Student: How does the starting design sit on its target, 15-hydroxyprostaglandin dehydrogenase [NAD(+)] from Hemiptera? The design is a nanobody, numbered sequentially rather than by an antibody scheme.

Target: MDLKGKVALVTGAAAGIGKAYCEELLKNGAKVSLCDINCQQGEQLVEQLCLKYGRDRALFCQCDVTDYNQFEESFEKTLAAFGNLDIVINNAGIFNDRFWELEVDVNLVS

Starting design: DVQLQASGGGSVQAGGSLRLSCVASQNIVSDYAMGWYRQVPGSQRERVALIYKSLILYAGSVEGRFTISRDNAKNSIYLQMNNLKPEDSAVYYCRAFRFSNYWGQGTQVTVSS

Co-folded model of the target and the binder:
């Protein structure tokens, strides 16, 4: 799948399945905003991903997904940095009706 | 469920102007990111303009020629398109997104040489 020019936001992104989503999205050409409450782990991961996939391909947003204001800040930061948002992967799974996916085909990626 | 109704497309000579309108069925224009996107056959939709709170963004190819605006009282956004070029020909879609993602049906813009 070619995601060049697409922008994704992933919650729970610093480890586990969320990290795997971010790596797969980047591998397919997307830019990724990694949102996680764990700032140290998330910032370290973004630094590693930018070294691997290119500068300005990933962004860290510290975000407690249970805090609506922190999600809004992450949303705005992503738009300001990357200019769009095409894909939202709610890997944290906490707000079922407060998150959306523009276009996510998990079956194609998994 | 939100419905978006885009209108204002048409045919115009190069150098002309058009104004697109998009009306939302619910009062979301002040709270959602609102945008205009365009698509030519065989290509992906591209962002033309986006407005979210005080943030306004344009595609480089339209900056200085297009202006996005909103009217919260009318639940509407607009795209004023000036100095139109043949490469601006496309179907233009409005979009509202934040926690949910909604697309309008699109309106055709055709710019003749």
């Amino acid at each position: 799948m070619d995601l060049k020019g697409k922008v994704a936001l992933v919650t729970g992104a610093a480890a586990g399945i969320g990290k795997a989503y971010c790596e797969e999205l980047l591998k397919n050409g997307a830019k990724v905003s990694l949102c996680d409450i764990n700032c140290q782990q998330g910032e370290q991961l973004v630094e590693q991903l930018c070294l691997k996939y290119g500068r300005d391909r990933a962004l860290f947003c510290q975000c407690d997904v249970t805090d609506y204001n922190q999600f809004e800040e992450s949303f705005e930061k992503t738009l300001a940095a990357f200019g769009n948002l095409d894909i939202v992967i709610n890997n944290a799974g906490i707000f079922n009706d407060r998150f959306w996916e523009l276009e996510v085909d998990v079956n194609l990626v998994s | 469920d939100v419905q978006l109704q885009a209108s204002g497309g048409g045919s115009v000579q190069a150098g002309g102007s058009l104004r697109l309108s998009c009306v939302a069925s619910q009062n979301i224009v002040s709270d959602y990111a609102m945008g205009w996107y365009r698509q030519v056959p065989g290509s992906q939709r591209e962002r033309v303009a986006l407005i979210y709170k005080s943030l306004i963004l344009y595609a480089g190819s339209v900056e200085g020629r297009f202006t996005i605006s909103r009217d919260n009282a009318k639940n509407s956004i607009y795209l004023q398109m000036n100095n139109l070029k043949p490469e601006d020909s496309a179907v233009y879609y409005c979009r509202a997104f934040r926690f949910s993602n909604y697309w309008g049906q699109g309106t055709q813009v055709t710019v003749s040489s």

Tutor: It covers a helical face and neighboring loops. Binder Ala33, Leu50, Tyr52, Leu55 and Phe97 gather around target Phe75 and Leu79, while binder Tyr37, Arg47 and Arg95 hydrogen-bond to the target's Gly83–Leu85 loop. Every structure and outcome here is computed, not measured. Each design mutates the template, the best binder so far.

Student: Binder Lys53 forms a salt bridge with target Glu72, and Leu55 rests on target Leu79 and Ala80. What does Lys53Arg+Leu55Arg do?

Tutor: It is predicted to be strongly deleterious, with no reliable pose. Arginine keeps the charge at 53 but brings one to a nonpolar contact at 55, the likelier problem.

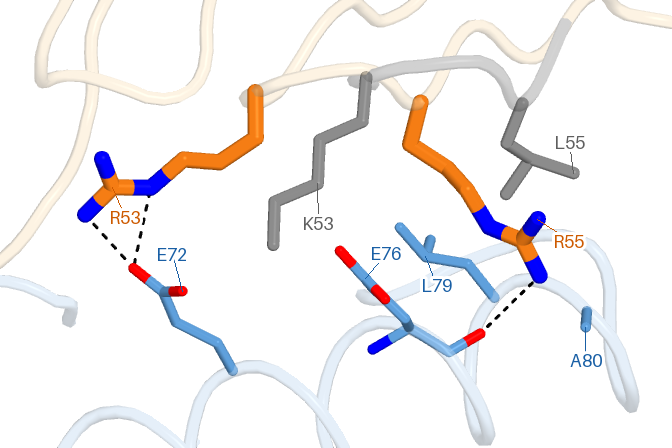
Lys53Arg+Leu55Arg near target Glu72, Glu76, Leu79 and Ala80, with old side chains gray, new ones orange and target residues blue. Dashes in these pictures mark polar contacts in a single prediction; only those that persist from model to model count as bonds in the text.

Student: Binder Tyr52 lies across target Phe75, Glu76 and Leu79, and Phe97 meets target Phe75 and Leu85. What about Tyr52Asn+Phe97Pro?

Tutor: The prediction is severely deleterious, and the binder has no clear placement. Losing both rings probably strips the cover from target Phe75, and proline also constrains CDR3.

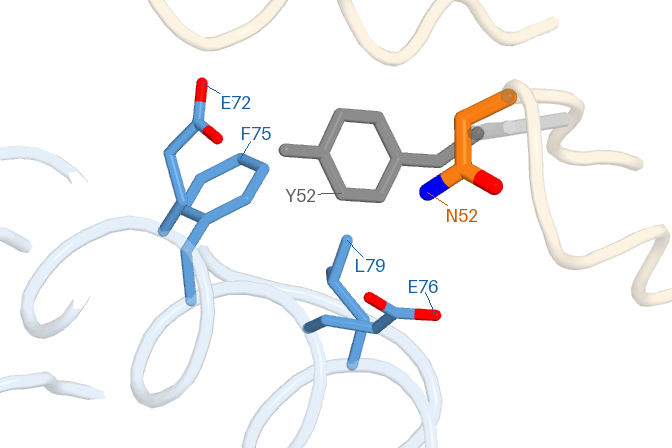
Tyr52Asn overlaid on the template's pose, beside target Glu72, Phe75, Glu76 and Leu79.

Student: Binder Phe99 contacts target Phe71 and Arg98, while Asn101 has no steady partner. And Phe99Ile+Asn101Phe?

Tutor: That is predicted to be deleterious. Ile99 meets target Phe75, Leu85 and Trp100, and Phe101 meets target Arg98 and Trp100. The pose shifts, gaining hydrogen bonds to target Glu103 and Asp105 but losing the one to target Tyr68 and binder Leu57's contact with target Gly83. The new contacts apparently fail to repay the move.

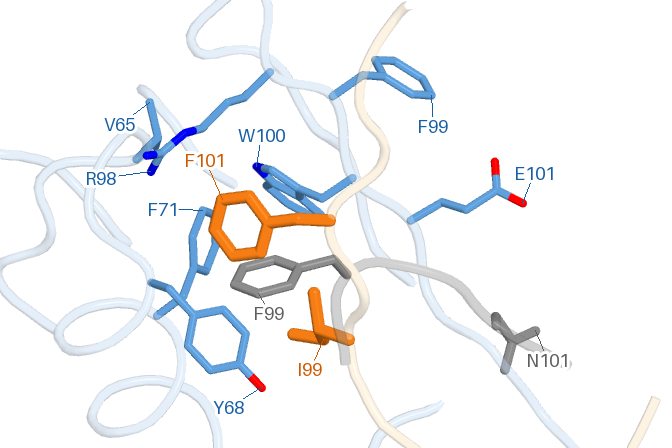
Phe99Ile+Asn101Phe among target Tyr68, Phe71, Arg98 and Trp100.

Student: Binder Arg95 hydrogen-bonds to target Asn84 and the Leu85 backbone, and Ser100 grazes target Trp100. How does Arg95Ser+Ser100Arg fare?

Tutor: No dependable pose emerges, and the pair is predicted to be highly deleterious. Serine is probably too short to reach the loop, and an arginine elsewhere need not replace those bonds.

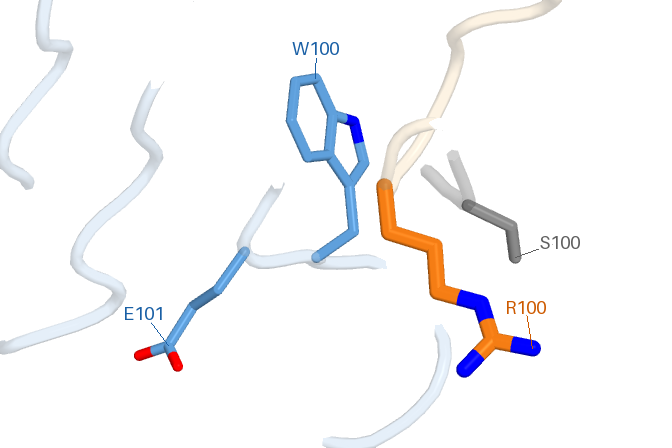
Ser100Arg overlaid on the template's pose, near target Trp100 and Glu101.

Student: Binder Ala33 touches target Phe75, as Tyr52 does. What happens with Ala33Trp+Tyr52Ile?

Tutor: A large deleterious effect is predicted, leaving the pose uncertain. Tryptophan may crowd a space that fits a methyl group, while isoleucine lacks tyrosine's flat face.

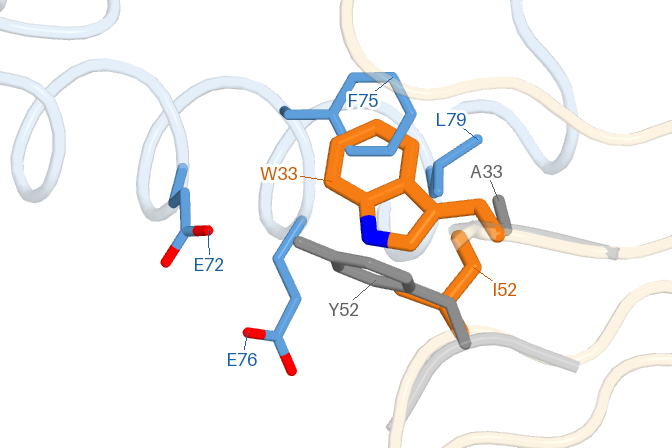
Ala33Trp+Tyr52Ile overlaid on the template's pose, against target Phe75, Glu76 and Leu79.

Student: Tyr52Phe+Phe97Leu changes both binder rings on target Phe75. What follows?

Tutor: It too is predicted to be strongly deleterious, without a settled pose. Both replacements remain hydrophobic, so exact shape or the tyrosine hydroxyl may matter, though the template shows no hydrogen bond from that hydroxyl to the target.

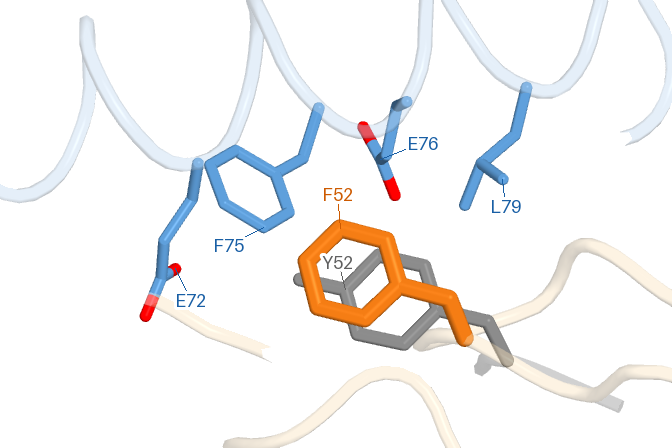
Tyr52Phe beside target Glu72, Phe75, Glu76 and Leu79.

Student: Take Leu55Phe+Asn101Val, changing the binder leucine on target Leu79 and Ala80 and the unpartnered asparagine.

Tutor: The predicted effect is sharply deleterious, with no trustworthy complex. A rigid ring may fit poorly where leucine sits, but the valine could also disturb CDR3.

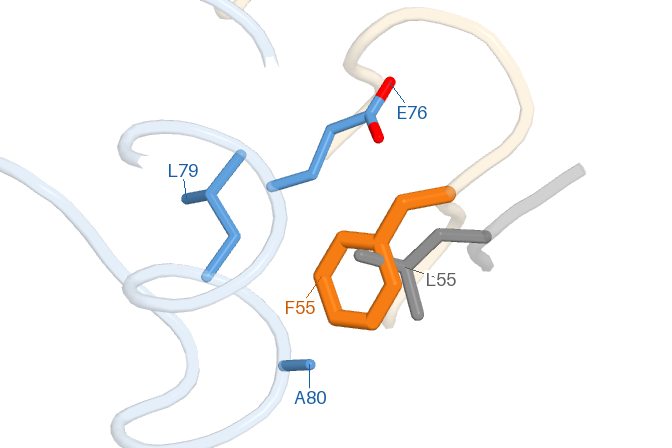
Leu55Phe near target Glu76, Leu79 and Ala80.

Student: Binder Arg98 hydrogen-bonds to target Tyr68, and Ser100 only brushes target Trp100. What of Arg98Ile+Ser100Trp?

Tutor: This pair is predicted to be very deleterious, and its placement is unresolved. Isoleucine cannot make that bond and removes a positive charge near target Glu72. Tryptophan may also be too bulky.

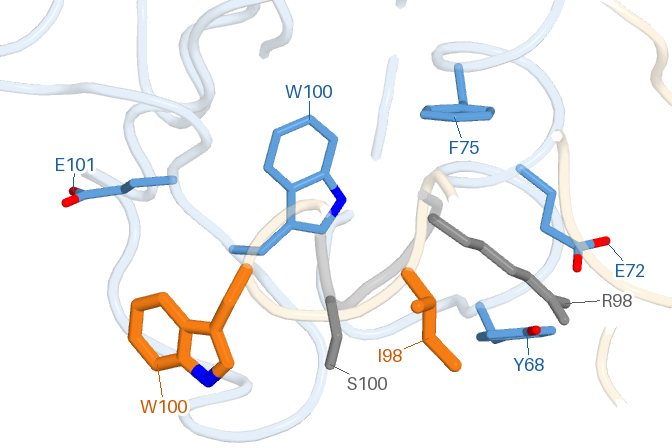
Arg98Ile+Ser100Trp overlaid on the template's pose, near target Tyr68, Glu72, Phe75 and Trp100.

Student: Leu55His+Arg95Ser alters the binder's contacts with target Leu79 and Ala80 and its bonds to target Asn84 and Leu85. The result?

Tutor: Strongly deleterious, by prediction, with no convincing pose. It plausibly weakens a nonpolar contact and a polar anchor together, and their shares cannot be separated.

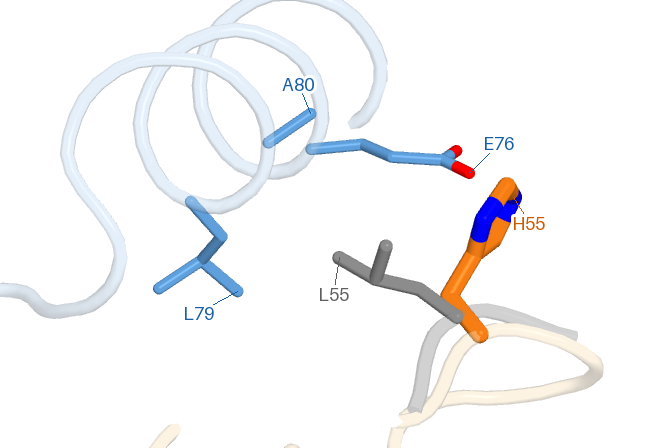
Leu55His overlaid on the template's pose, beside target Glu76, Leu79 and Ala80.

Student: And Tyr52Gln+Asn101Val, replacing the binder ring on the target helix and the asparagine with no steady contact?

Tutor: The binder finds no stable position, and the change is predicted to be severely deleterious. Flexible, polar glutamine seems a poor cover for target Phe75 and Leu79, though valine may contribute again.

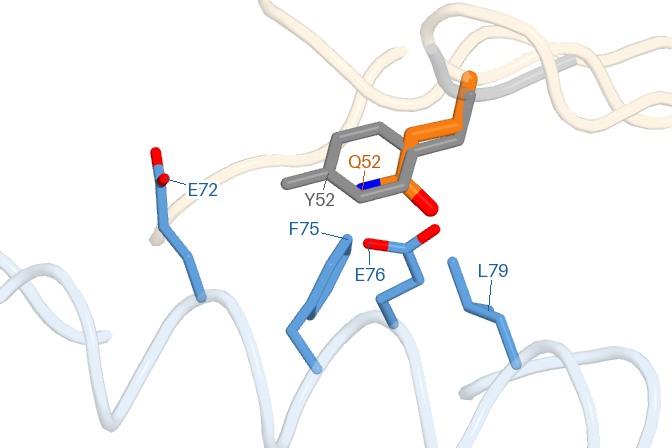
Tyr52Gln overlaid on the template's pose, beside target Phe75, Glu76 and Leu79.

Student: With binder Leu55 on target Leu79 and Ala80, and Phe99 on target Phe71 and Arg98, what does Leu55Asp+Phe99Trp give?

Tutor: A heavily deleterious prediction and no reliable arrangement. Aspartate puts a negative charge on a nonpolar patch near target Glu76, and tryptophan may overfill its site.

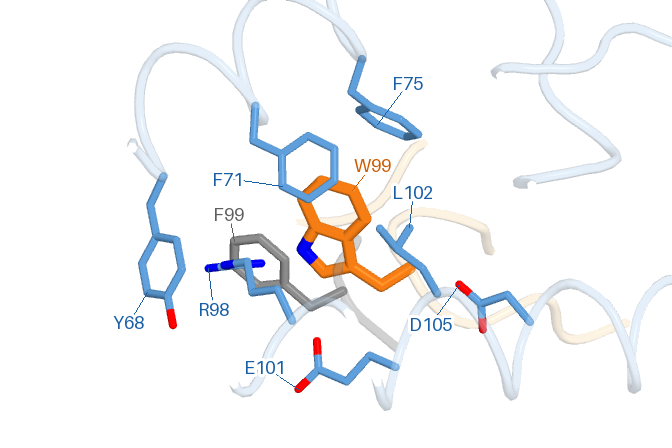
Phe99Trp among target Tyr68, Phe71, Phe75, Arg98 and Leu102.

Student: Binder Ala33 sits against target Phe75, and Ser100 skims target Trp100. How about Ala33Gly+Ser100Gly?

Tutor: That is predicted to be strongly deleterious, with the pose in doubt. So little contact is removed that it hardly explains the result. Glycines may loosen the binder's loops.

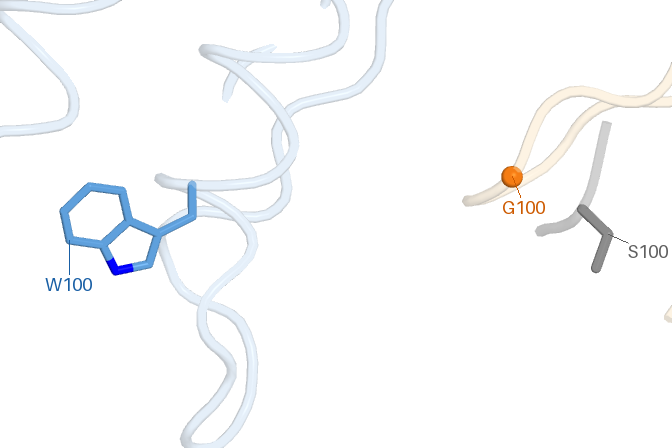
Ser100Gly beside target Trp100.

Student: Phe97Glu+Asn101Asp changes the binder ring on target Phe75 and Leu85, plus the free asparagine. What is expected?

Tutor: A severely deleterious effect, with no credible pose. Burying glutamate among hydrophobic side chains is probably costly, and both new charges approach an already acidic surface.

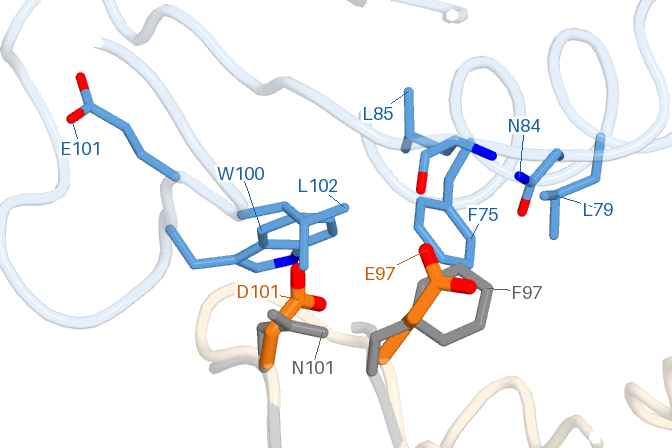
Phe97Glu+Asn101Asp overlaid on the template's pose, near target Phe75, Leu85, Trp100 and Glu101.

Student: What about Tyr52Asn+Phe99Ile, where the binder's old rings touch the target's Phe75–Leu79 stretch and its Phe71 and Arg98, respectively?

Tutor: It is predicted to be highly deleterious and cannot be placed with confidence. Ile99 allows a pose when paired with Phe101, so suspicion falls mainly on Asn52.

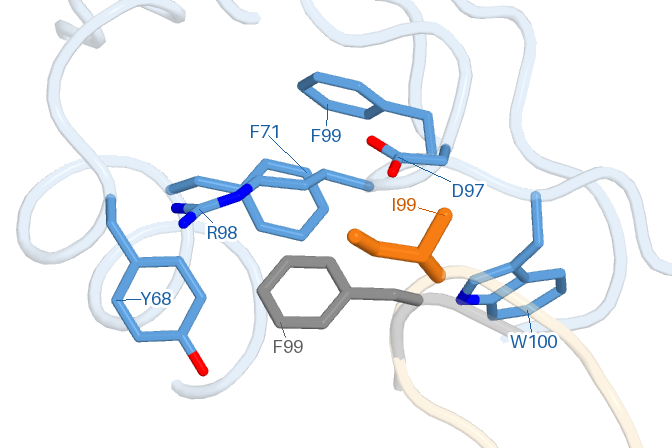
Phe99Ile overlaid on the template's pose, near target Tyr68, Phe71, Arg98 and Trp100.

Student: Tyr52Phe+Phe99Asn changes the same two binder contacts. How does it come out?

Tutor: Again the prediction is strongly deleterious, with no definite pose. Asparagine may be too polar beside target Phe71, but both designs carrying Phe52 fare badly, so the missing hydroxyl remains a suspect.

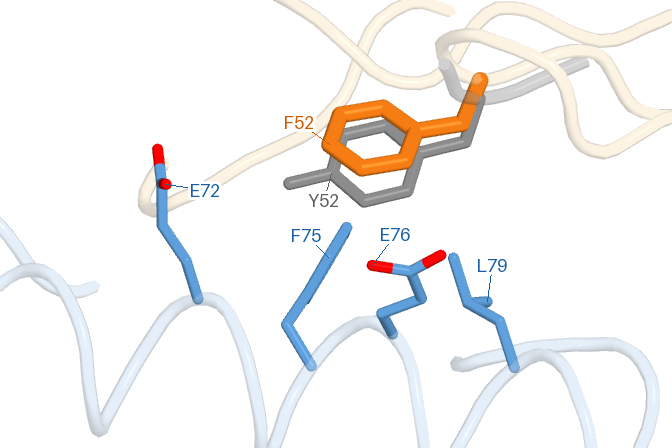
Tyr52Phe next to target Phe75, Glu76 and Leu79.

Student: Binder Arg95 bonds to target Asn84 and Leu85, and Phe99 leans on target Phe71 and Arg98. And Arg95Ile+Phe99Trp?

Tutor: The pose becomes unreliable, and a large deleterious effect is predicted. Isoleucine's side chain has no hydrogen-bond donor for the loop, and tryptophan's bulk may add to the cost.

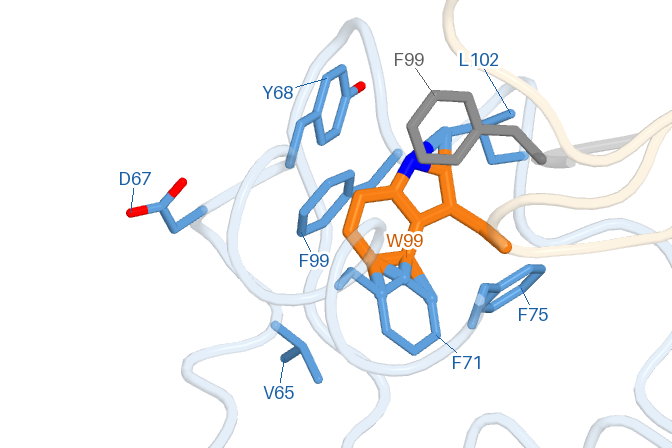
Phe99Trp near target Tyr68, Phe71, Phe75 and Leu102.

Student: Tyr52His+Phe97Tyr swaps the binder rings flanking target Phe75 for other rings. What then?

Tutor: That is predicted to be very deleterious, leaving no firm pose. Aromaticity alone seems insufficient: histidine is smaller and more polar, and tyrosine adds a hydroxyl to a greasy site.

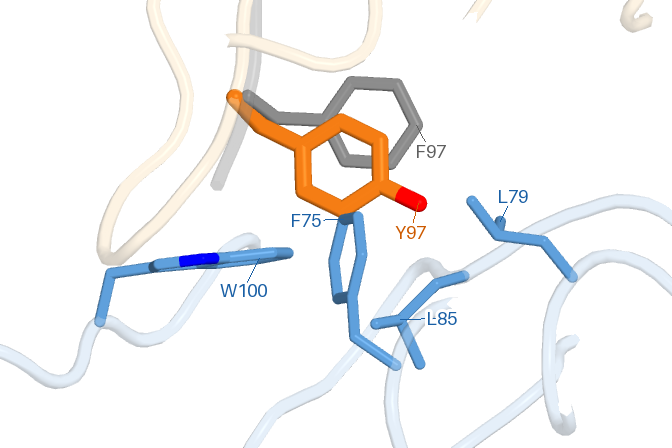
Phe97Tyr overlaid on the template's pose, among target Phe75, Leu79, Leu85 and Trp100.

Student: Binder Leu57 rests on target Gly83, and Phe99 on target Phe71 and Arg98. What does Leu57Ile+Phe99Ile do?

Tutor: It is predicted to be beneficial and becomes the template. Ile57 lightly touches target Leu79 and Gly83, while Ile99 lies against target Arg98 and Trp100. Both changes may suit the rim while sparing the center. Ile99 also appears in deleterious designs, so its partner matters, and neither mutation earns sole credit.

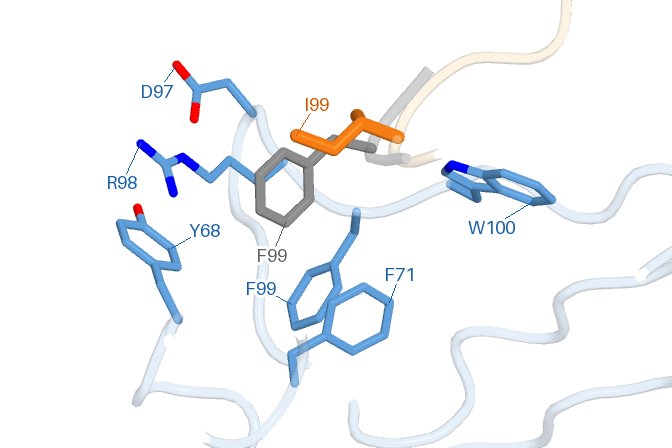
Phe99Ile among target Tyr68, Phe71, Arg98 and Trp100.

Student: In this template, binder Arg98 forms a salt bridge with target Glu72, and Ile99 contacts target Arg98 and Trp100. What about Arg98Lys+Ile99Val?

Tutor: The prediction is beneficial, and both mutations are kept. Lys98 retains the salt bridge, hydrogen-bonds to target Tyr68 and lies along target Glu72 and Phe75. Val99 only grazes target Tyr68, Phe71, Glu101 and Leu102. Slimmer side chains may let CDR3 settle better, despite binder Asp31 now sitting near the like-charged target Glu72.

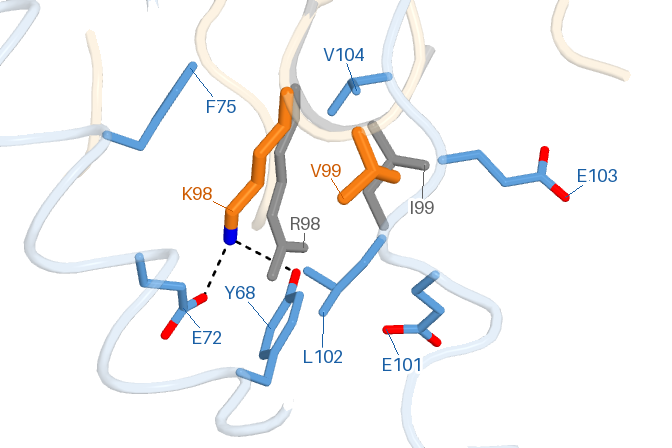
Arg98Lys+Ile99Val near target Tyr68, Glu72, Phe75, Glu101 and Leu102.

Student: Which design is best overall?

Tutor: This last one, Leu57Ile+Arg98Lys+Phe99Val relative to the start. It is predicted to be far better than the starting design, with a confidently modelled interface.

Final design: DVQLQASGGGSVQAGGSLRLSCVASQNIVSDYAMGWYRQVPGSQRERVALIYKSLIIYAGSVEGRFTISRDNAKNSIYLQMNNLKPEDSAVYYCRAFKVSNYWGQGTQVTVSS

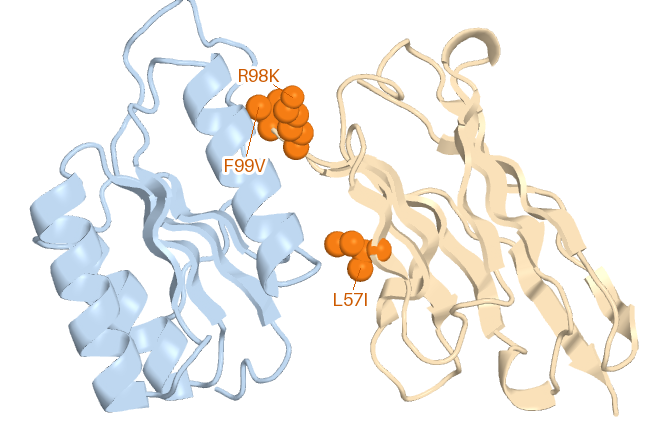
The whole final complex, with the target pale blue, the binder pale orange and side chains that differ from the start as orange spheres.

Student: So what does this target want from a binder?

Tutor: The predictions favor a closely fitted cover over target Phe75, Leu79, Ala80 and Leu85: small Ala33, aromatic Tyr52 and Phe97, and aliphatic Leu50 and Leu55 on the binder. Around it, they favor binder Tyr37, Arg47 and Arg95 hydrogen-bonding to the target's Gly83–Leu85 loop, and positive side chains at binder 53 and 98 facing target Glu72. Binder Asn101 ends up bonded to target Asp105.

The room for change appears to lie at the edge, with isoleucine at binder 57, lysine at 98 and a modest branched side chain at 99. The predictions disfavor charge or added bulk in the hydrophobic center, loss of Arg95, and even similar replacements for Tyr52 or Phe97. Because every mutation comes paired with another, these preferences for single positions remain inferences.